Biochemist: The target is a MerR family transcriptional regulator from Pseudomonas.

Target sequence: MLTIGQMARCHGLTTKTLRHYDSIGLFTPALTGQDNGYRYYKPEQIGTLGRIVWLRQLGVGLEEIAGWRTAVRCTVC

Starting nanobody, numbered sequentially along the chain: EVQLVESGGGVVQPGGSLRLSCVASRIIISLHIMAWYRQTPGNQRDWLATIFRGGPTIYADSVKGRFTVSRDNAKNTVYLQMNSLRPEDTALYYCRDEFFDYWGQGTLVTVSS

Backbone model:
Amino acid sequence: MLTIGQMARCHGLTTKTLRHYDSIGLFTPALTGQDNGYRYYKPEQIGTLGRIVWLRQLGVGLEEIAGWRTAVRCTVC
Amino acid sequence: EVQLVESGGGVVQPGGSLRLSCVASRIIISLHIMAWYRQTPGNQRDWLATIFRGGPTIYADSVKGRFTVSRDNAKNTVYLQMNSLRPEDTALYYCRDEFFDYWGQGTLVTVSS
């Protein structure tokens, strides 16, 4: 498991940004500690966050990125 | 098409060292997040190490202090230096581009006396 600090630092983000991504459902931790609410991520999530960061650097808005992820899920509906 | 070609696997005694290479084509590895995984028969692929675009590295606890990931941008190559090898490190080792979700074919490492 990776901490929020590790994920943020390795991607050049702040922990505030990752907490914001969690709050809007864009990128959520794999596990949240029930006792302390501490956020943990799986290594499999590294690529997902990397793609979000890349799209943001190209100027894609958060709402558009979130809509893209939803549309991909809908191909299964 | 993107290709990742791993090499450097072989047979080594316990306590020995190996350096694996992953040569990439059609991508610039310095702009990507690159990772090493390994797999034993009947098991899922296990994450080992990641090297990020800016140079930060992160390791699985099972290999931290023994394995080092690095890259040579001039050669478009990612390395995995494996030290203090143990029999449980015996596996097929894969290089992965996390951004495109592309995998190499793997290189076999056997740690045996």
């Amino acid at each position: 498991m990776l901490t929020i600090g590790q994920m943020a630092r390795c991607h050049g983000l702040t922990t505030k940004t990752l907490r914001h991504y969690d709050s809007i459902g864009l990128f959520t931790p794999a596990l949240t500690g029930q006792d302390n609410g501490y956020r943990y991520y799986k290594p499999e999530q590294i690529g997902t966050l990397g793609r979000i960061v890349w799209l943001r650097q190209l100027g894609v808005g958060l709402e558009e990125i979130a809509g893209w992820r939803t549309a991909v899920r809908c191909t299964v509906c | 098409e993107v290709q990742l070609v791993e090499s450097g696997g072989g047979v080594v005694q316990p306590g020995g060292s190996l350096r694996l290479s992953c040569v990439a084509s059609r991508i610039i590895i310095s702009l990507h997040i690159m990772a090493w995984y390994r797999q034993t028969p009947g098991n899922q692929r296990d994450w080992l190490a990641t090297i990020f675009r800016g140079g930060p590295t992160i390791y699985a606890d099972s290999v931290k202090g023994r394995f080092t990931v690095s890259r040579d941008n001039a050669k478009n190559t990612v390395y995995l230096q494996m030290n203090s090898l143990r029999p449980e490190d015996t596996a097929l080792y894969y290089c992965r581009d996390e951004f495109f979700d592309y995998w190499g074919q793997g290189t076999l490492v056997t740690v045996s006396s």

Structural biologist: Every structure and outcome here is a computed prediction, and none comes from an assay.

Biochemist: The first round swaps the binder's phenylalanine 52 to histidine, in CDR2. What does it do?

Structural biologist: Phe52 rests against the target's Cys10, His11 and Ile46. With histidine, predicted affinity is lower, and no reliable pose emerges. A smaller, more polar ring may suit this largely nonpolar patch less well.

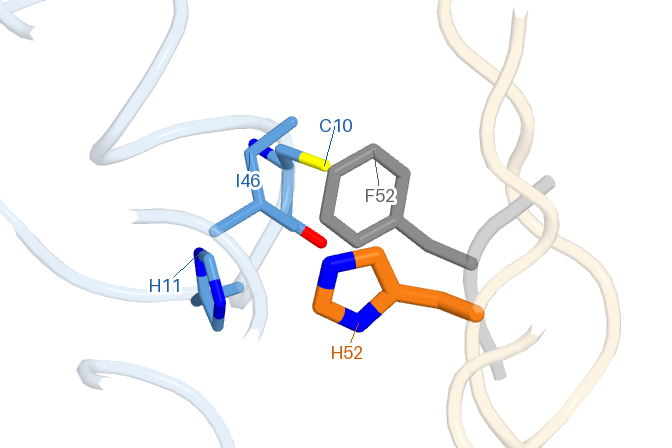
Phenylalanine 52 to histidine beside target Cys10, His11 and Ile46, with the old side chain gray, the new one orange and target residues blue. Each close-up shows one of several predicted models, with close polar atoms joined by dashes; some don't hold up in repeat predictions, and the text doesn't count them.

Biochemist: What about phenylalanine 52 to tryptophan, with leucine 31 to phenylalanine in CDR1?

Structural biologist: Phe52 has those same partners, while Leu31 only grazes the target's Trp54. The pair is disfavored by the calculation. The binder's placement is uncertain, so neither swap can be singled out.

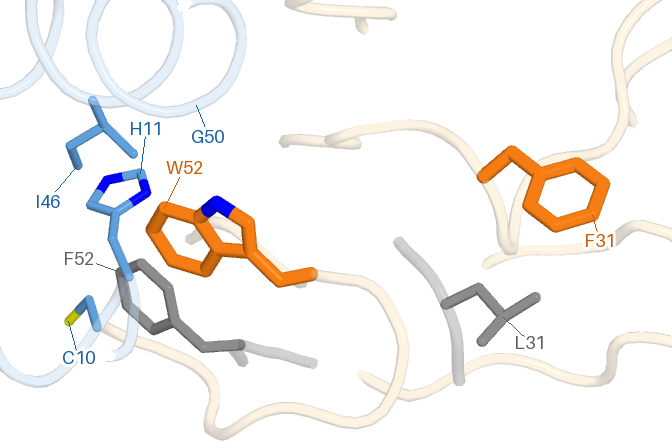
Phenylalanine 52 to tryptophan and leucine 31 to phenylalanine, with target Cys10, His11, Ile46 and Gly50.

Biochemist: And glutamate 98 to glycine, in CDR3?

Structural biologist: Glu98 makes a backbone hydrogen bond to the target's Arg51. Predicted binding is weaker, again without a trustworthy pose. Glycine keeps the backbone groups but may leave the loop too flexible.

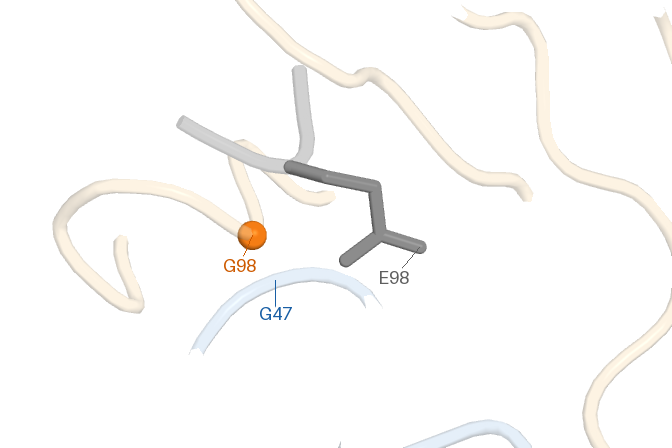
Glutamate 98 to glycine near target Gly47.

Biochemist: Next door, phenylalanine 99 to methionine?

Structural biologist: Phe99 leans on the target's Arg51 and Trp54, with a backbone hydrogen bond to Arg51. The swap is predicted to stabilize the complex, and this becomes the working design. Met99 keeps that bond and lies against Gly50 and Trp54. The binder's Ile33 also gains contact with target Ile46, and its Phe100 with Trp54. A flexible nonpolar chain probably fits better over the space Gly50 leaves on the helix.

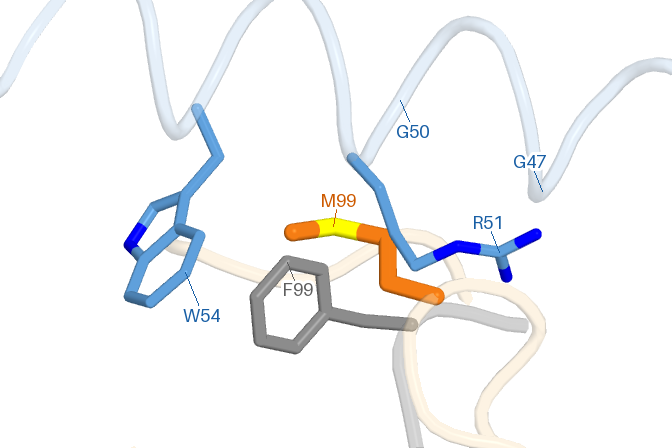
Phenylalanine 99 to methionine with target Gly47, Gly50, Arg51 and Trp54.

Biochemist: What happens with isoleucine 58 to phenylalanine, in CDR2?

Structural biologist: Ile58 touches the target's Leu2. Predicted affinity falls relative to the working design. The ring reaches Gln6 as well as Leu2, but the binder's Thr50 loses target Ile46, so the extra bulk may disturb neighboring contacts.

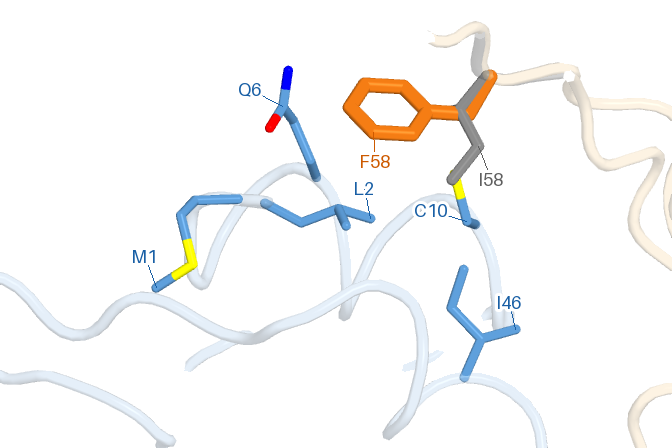
Isoleucine 58 to phenylalanine with target Met1, Leu2, Gln6, Cys10 and Ile46.

Biochemist: Suppose phenylalanine 52 to tryptophan comes with proline 56 to aspartate, both in CDR2.

Structural biologist: Phe52 covers the target's Cys10, His11 and Ile46, and Pro56 touches Cys10. Predicted affinity rises, and both swaps join the working design. Trp52 keeps those partners, adds Leu2 and hydrogen-bonds to His11, while Asp56 stays against Cys10. The binder's Ile58 gains Gln6 and Cys10, though its Ile33 loses Ile46. Tryptophan offers a broader ring and a hydrogen-bond donor, which plausibly helps, but it was also in the earlier disfavored pair, so the credit belongs to this combination.

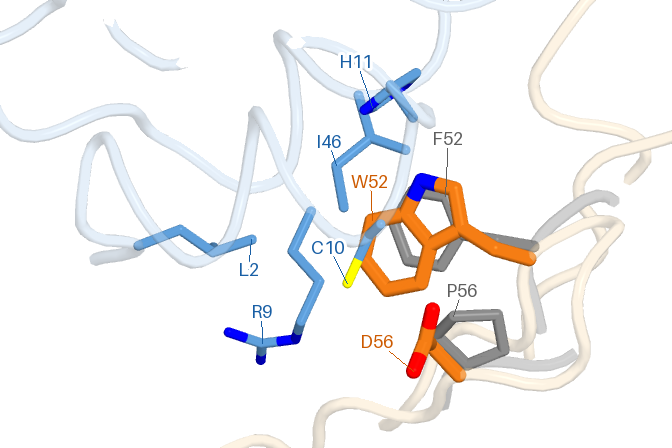
Phenylalanine 52 to tryptophan and proline 56 to aspartate, with target Leu2, Arg9, Cys10, His11 and Ile46.

Biochemist: Then aspartate 56 to asparagine?

Structural biologist: Asp56 sits against the target's Cys10. Predicted affinity is essentially unchanged, and the working design keeps aspartate. The similarly shaped asparagine makes the same contact, suggesting the charge matters little.

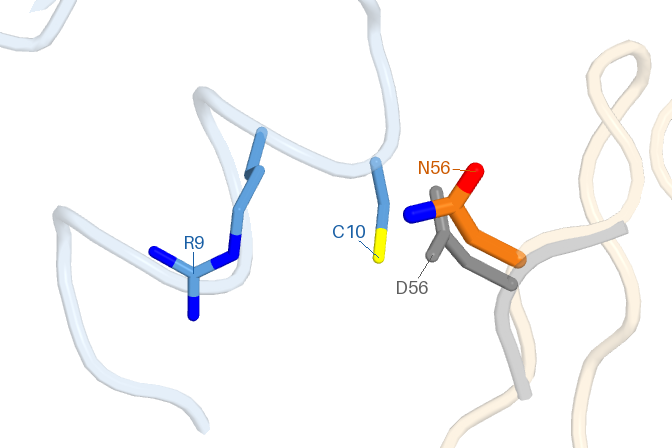
Aspartate 56 to asparagine beside target Arg9 and Cys10.

Biochemist: How about isoleucine 33 to glycine, in CDR1, with aspartate 56 to proline?

Structural biologist: Ile33 brushes the target's His11, Ile46 and Gly50, and Asp56 meets Cys10. Predicted binding is much weaker, and the pose is unreliable. Glycine might leave a cavity, or proline might constrain the loop beside Trp52, but the effects cannot be separated.

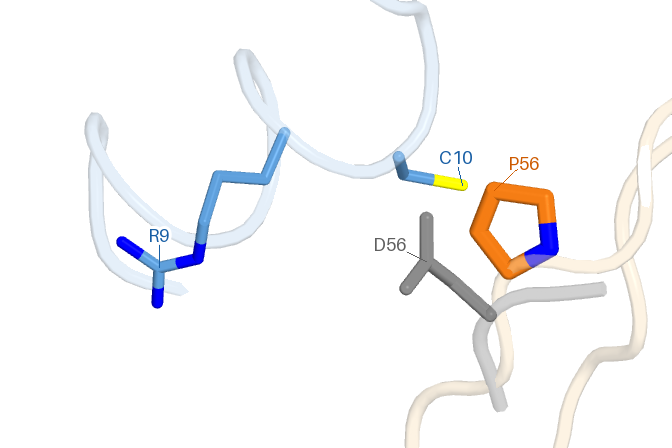
Aspartate 56 to proline beside target Arg9 and Cys10.

Biochemist: What does methionine 99 to aspartate do?

Structural biologist: Met99 lies over the target's Gly50 and Trp54, its backbone bonded to Arg51. The swap is predicted to destabilize the complex greatly. Asp99 hardly reaches those residues, and the binder's Arg53 loses a hydrogen bond to target Gln57. Even with an arginine nearby, a short charged side chain seems a poor substitute for nonpolar coverage.

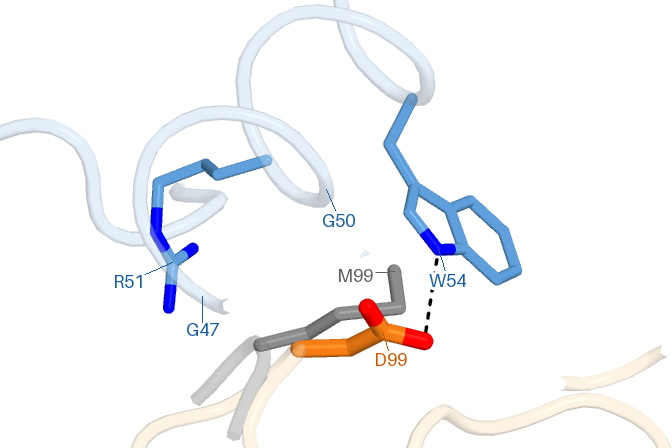
Methionine 99 to aspartate with target Gly47, Gly50, Arg51 and Trp54.

Biochemist: And glutamate 98 to methionine?

Structural biologist: Glu98 offers its backbone hydrogen bond to the target's Arg51. Predicted affinity is higher, so Met98 enters the working design. It gives up that bond but settles against Ile46, which the binder's Ile33 also regains. A long, uncharged chain probably suits this hydrophobic spot better than a carboxylate.

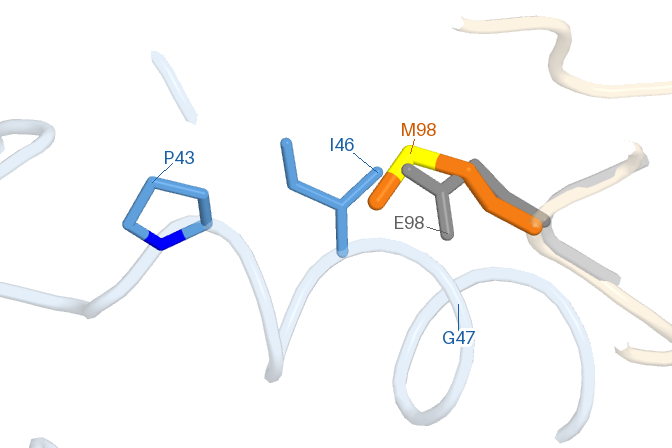
Glutamate 98 to methionine with target Pro43, Ile46 and Gly47.

Biochemist: In CDR2, what about arginine 53 to glutamine?

Structural biologist: Arg53 hydrogen-bonds to the target's Gln57. The calculation favors the swap, and it is carried forward. Gln53 has no lasting contact with the target, so the contacts do not explain the gain.

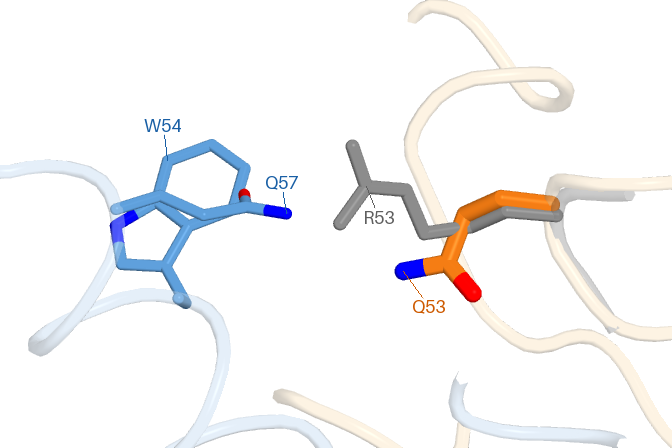
Arginine 53 to glutamine with target Trp54 and Gln57.

Biochemist: Isoleucine 58 to threonine?

Structural biologist: Ile58 now spans the target's Leu2, Gln6 and Cys10. Predicted affinity is lower. Threonine holds only Leu2, and is presumably too small and polar to cover the patch. With phenylalanine also disfavored, a medium aliphatic side chain seems to fit best.

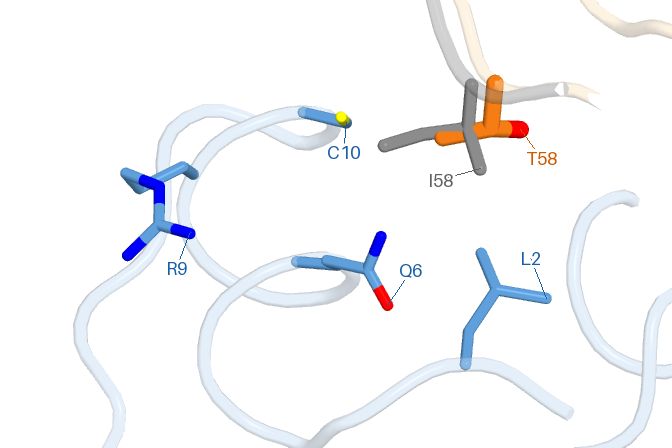
Isoleucine 58 to threonine with target Leu2, Gln6, Arg9 and Cys10.

Biochemist: Take threonine 50 to leucine, in CDR2, together with aspartate 56 to isoleucine.

Structural biologist: Thr50 contacts the target's Ile46, and Asp56 contacts Cys10. Predicted affinity falls sharply, with no dependable pose. Leucine could crowd the space around Ile46, though either swap might be responsible.

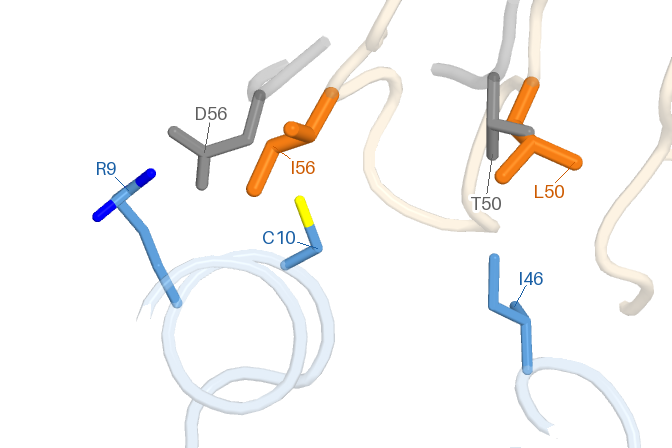
Aspartate 56 to isoleucine and threonine 50 to leucine, with target Arg9, Cys10 and Ile46.

Biochemist: What of tryptophan 52 to tyrosine, with aspartate 56 to glycine?

Structural biologist: Trp52 covers the target's Cys10, His11 and Ile46 and hydrogen-bonds to His11, while Asp56 touches Cys10. The pair is strongly disfavored by the calculation. Tyrosine keeps the packing but lacks the hydrogen bond, Gly56 makes no stable contact, and the binder's Ile58 loses Cys10. Together they seem to loosen the hold around Cys10 and His11.

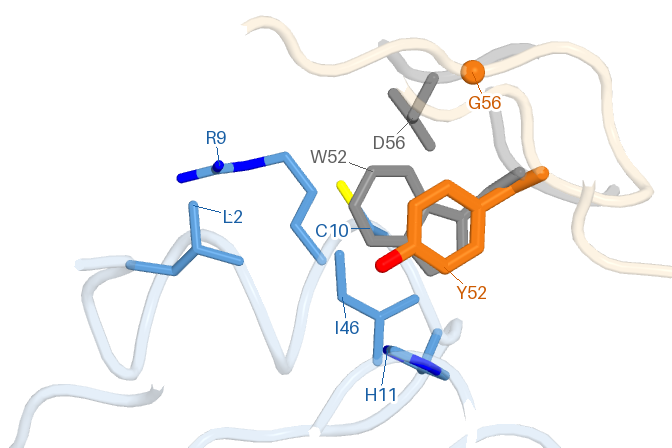
Tryptophan 52 to tyrosine and aspartate 56 to glycine, with target Leu2, Arg9, Cys10, His11 and Ile46.

Biochemist: And leucine 31 to proline, with aspartate 56 to isoleucine?

Structural biologist: Leu31 has no persistent partner here, and Asp56 adjoins the target's Cys10. Predicted binding is weaker. Pro31 also stays clear, Ile56 still touches Cys10, and the binder's Met99 adds contact with target Arg51. Those contacts offer no explanation, although either new residue could alter its loop's shape.

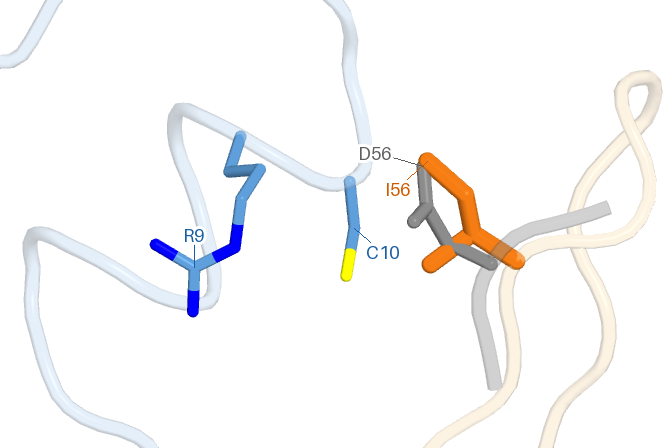
Aspartate 56 to isoleucine beside target Arg9 and Cys10.

Biochemist: Within CDR1, leucine 31 to isoleucine plus isoleucine 33 to alanine?

Structural biologist: Leu31 makes no regular contact, whereas Ile33 presses against the target's Ile46. Predicted affinity is far lower. Ile31 remains unengaged, and Ala33 only skims Ile46. The binder's Met99 trades contact with Trp54 for Arg51, and its Asp56 gains a salt bridge to target Arg9, which evidently does not compensate. Both pairs that shrink position 33 fare very poorly, hinting that its bulk matters, though neither isolates it.

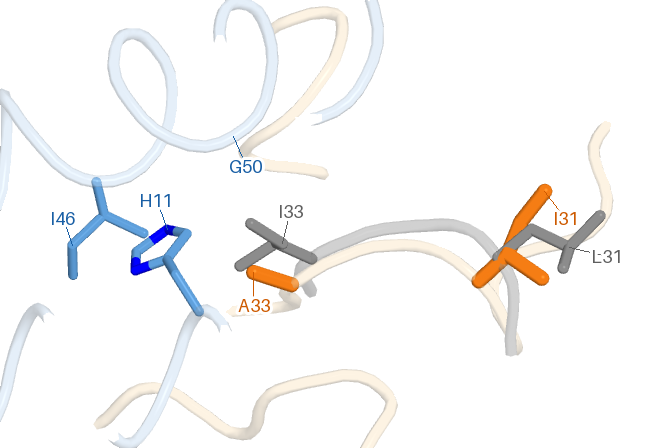
Isoleucine 33 to alanine and leucine 31 to isoleucine, with target His11, Ile46 and Gly50.

Biochemist: What about methionine 98 to isoleucine?

Structural biologist: Met98 rests on the target's Ile46. The swap is predicted to destabilize the complex. Ile98 touches Ile46 and Gly47 and restores the backbone bond to Arg51, so lost contacts are not the explanation. Perhaps an unbranched chain sits more comfortably here.

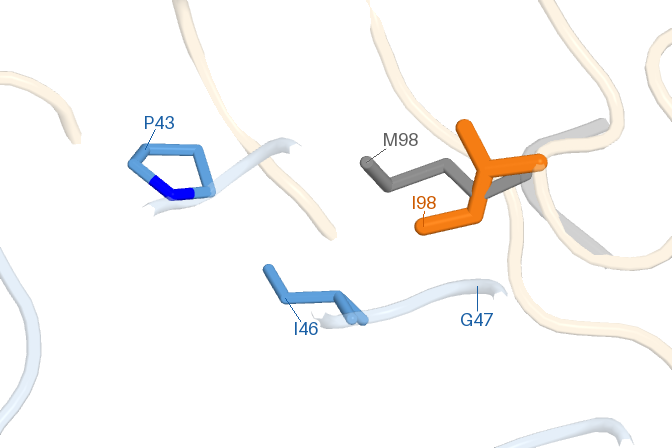
Methionine 98 to isoleucine with target Pro43, Ile46 and Gly47.

Biochemist: Which design comes out best overall?

Structural biologist: The one carrying phenylalanine 52 to tryptophan, arginine 53 to glutamine, proline 56 to aspartate, glutamate 98 to methionine and phenylalanine 99 to methionine. Its predicted binding is much stronger than the starting design's, and its interface is modelled with confidence.

Final sequence: EVQLVESGGGVVQPGGSLRLSCVASRIIISLHIMAWYRQTPGNQRDWLATIWQGGDTIYADSVKGRFTVSRDNAKNTVYLQMNSLRPEDTALYYCRDMMFDYWGQGTLVTVSS

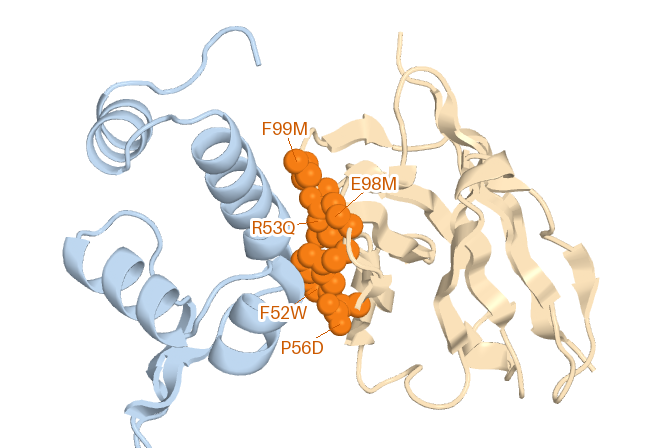
The whole final complex, with the target pale blue, the binder pale orange and side chains that differ from the start as orange spheres.

Biochemist: So what does this target want from a binder?

Structural biologist: The predictions favor closely fitted, mostly nonpolar coverage of its helices. Target Ile46 is central, surrounded by the binder's Ile33, Thr50, Trp52 and Met98, with framework Trp47 against nearby target Pro43. At binder position 98, long, flexible methionine is preferred to glutamate or isoleucine. Methionine is also favored at 99, covering target Gly50 and Trp54 while its backbone bonds to Arg51.

Around target Cys10 and His11, the favored combination is tryptophan at binder position 52, hydrogen-bonded to His11, and a small polar residue at 56, either aspartate or asparagine. Isoleucine at 58 spans target Leu2, Gln6 and Cys10, and glutamine is preferred to arginine at 53 despite making no steady contact.

The predictions argue against histidine at binder position 52, phenylalanine or threonine at 58, glycine at 98 and aspartate at 99. Shrinking 33 or enlarging 50 also looks risky, though that evidence comes only from paired swaps. An added hydrogen bond or salt bridge does not guarantee higher predicted affinity, and the calculation appears to favor a good nonpolar fit first.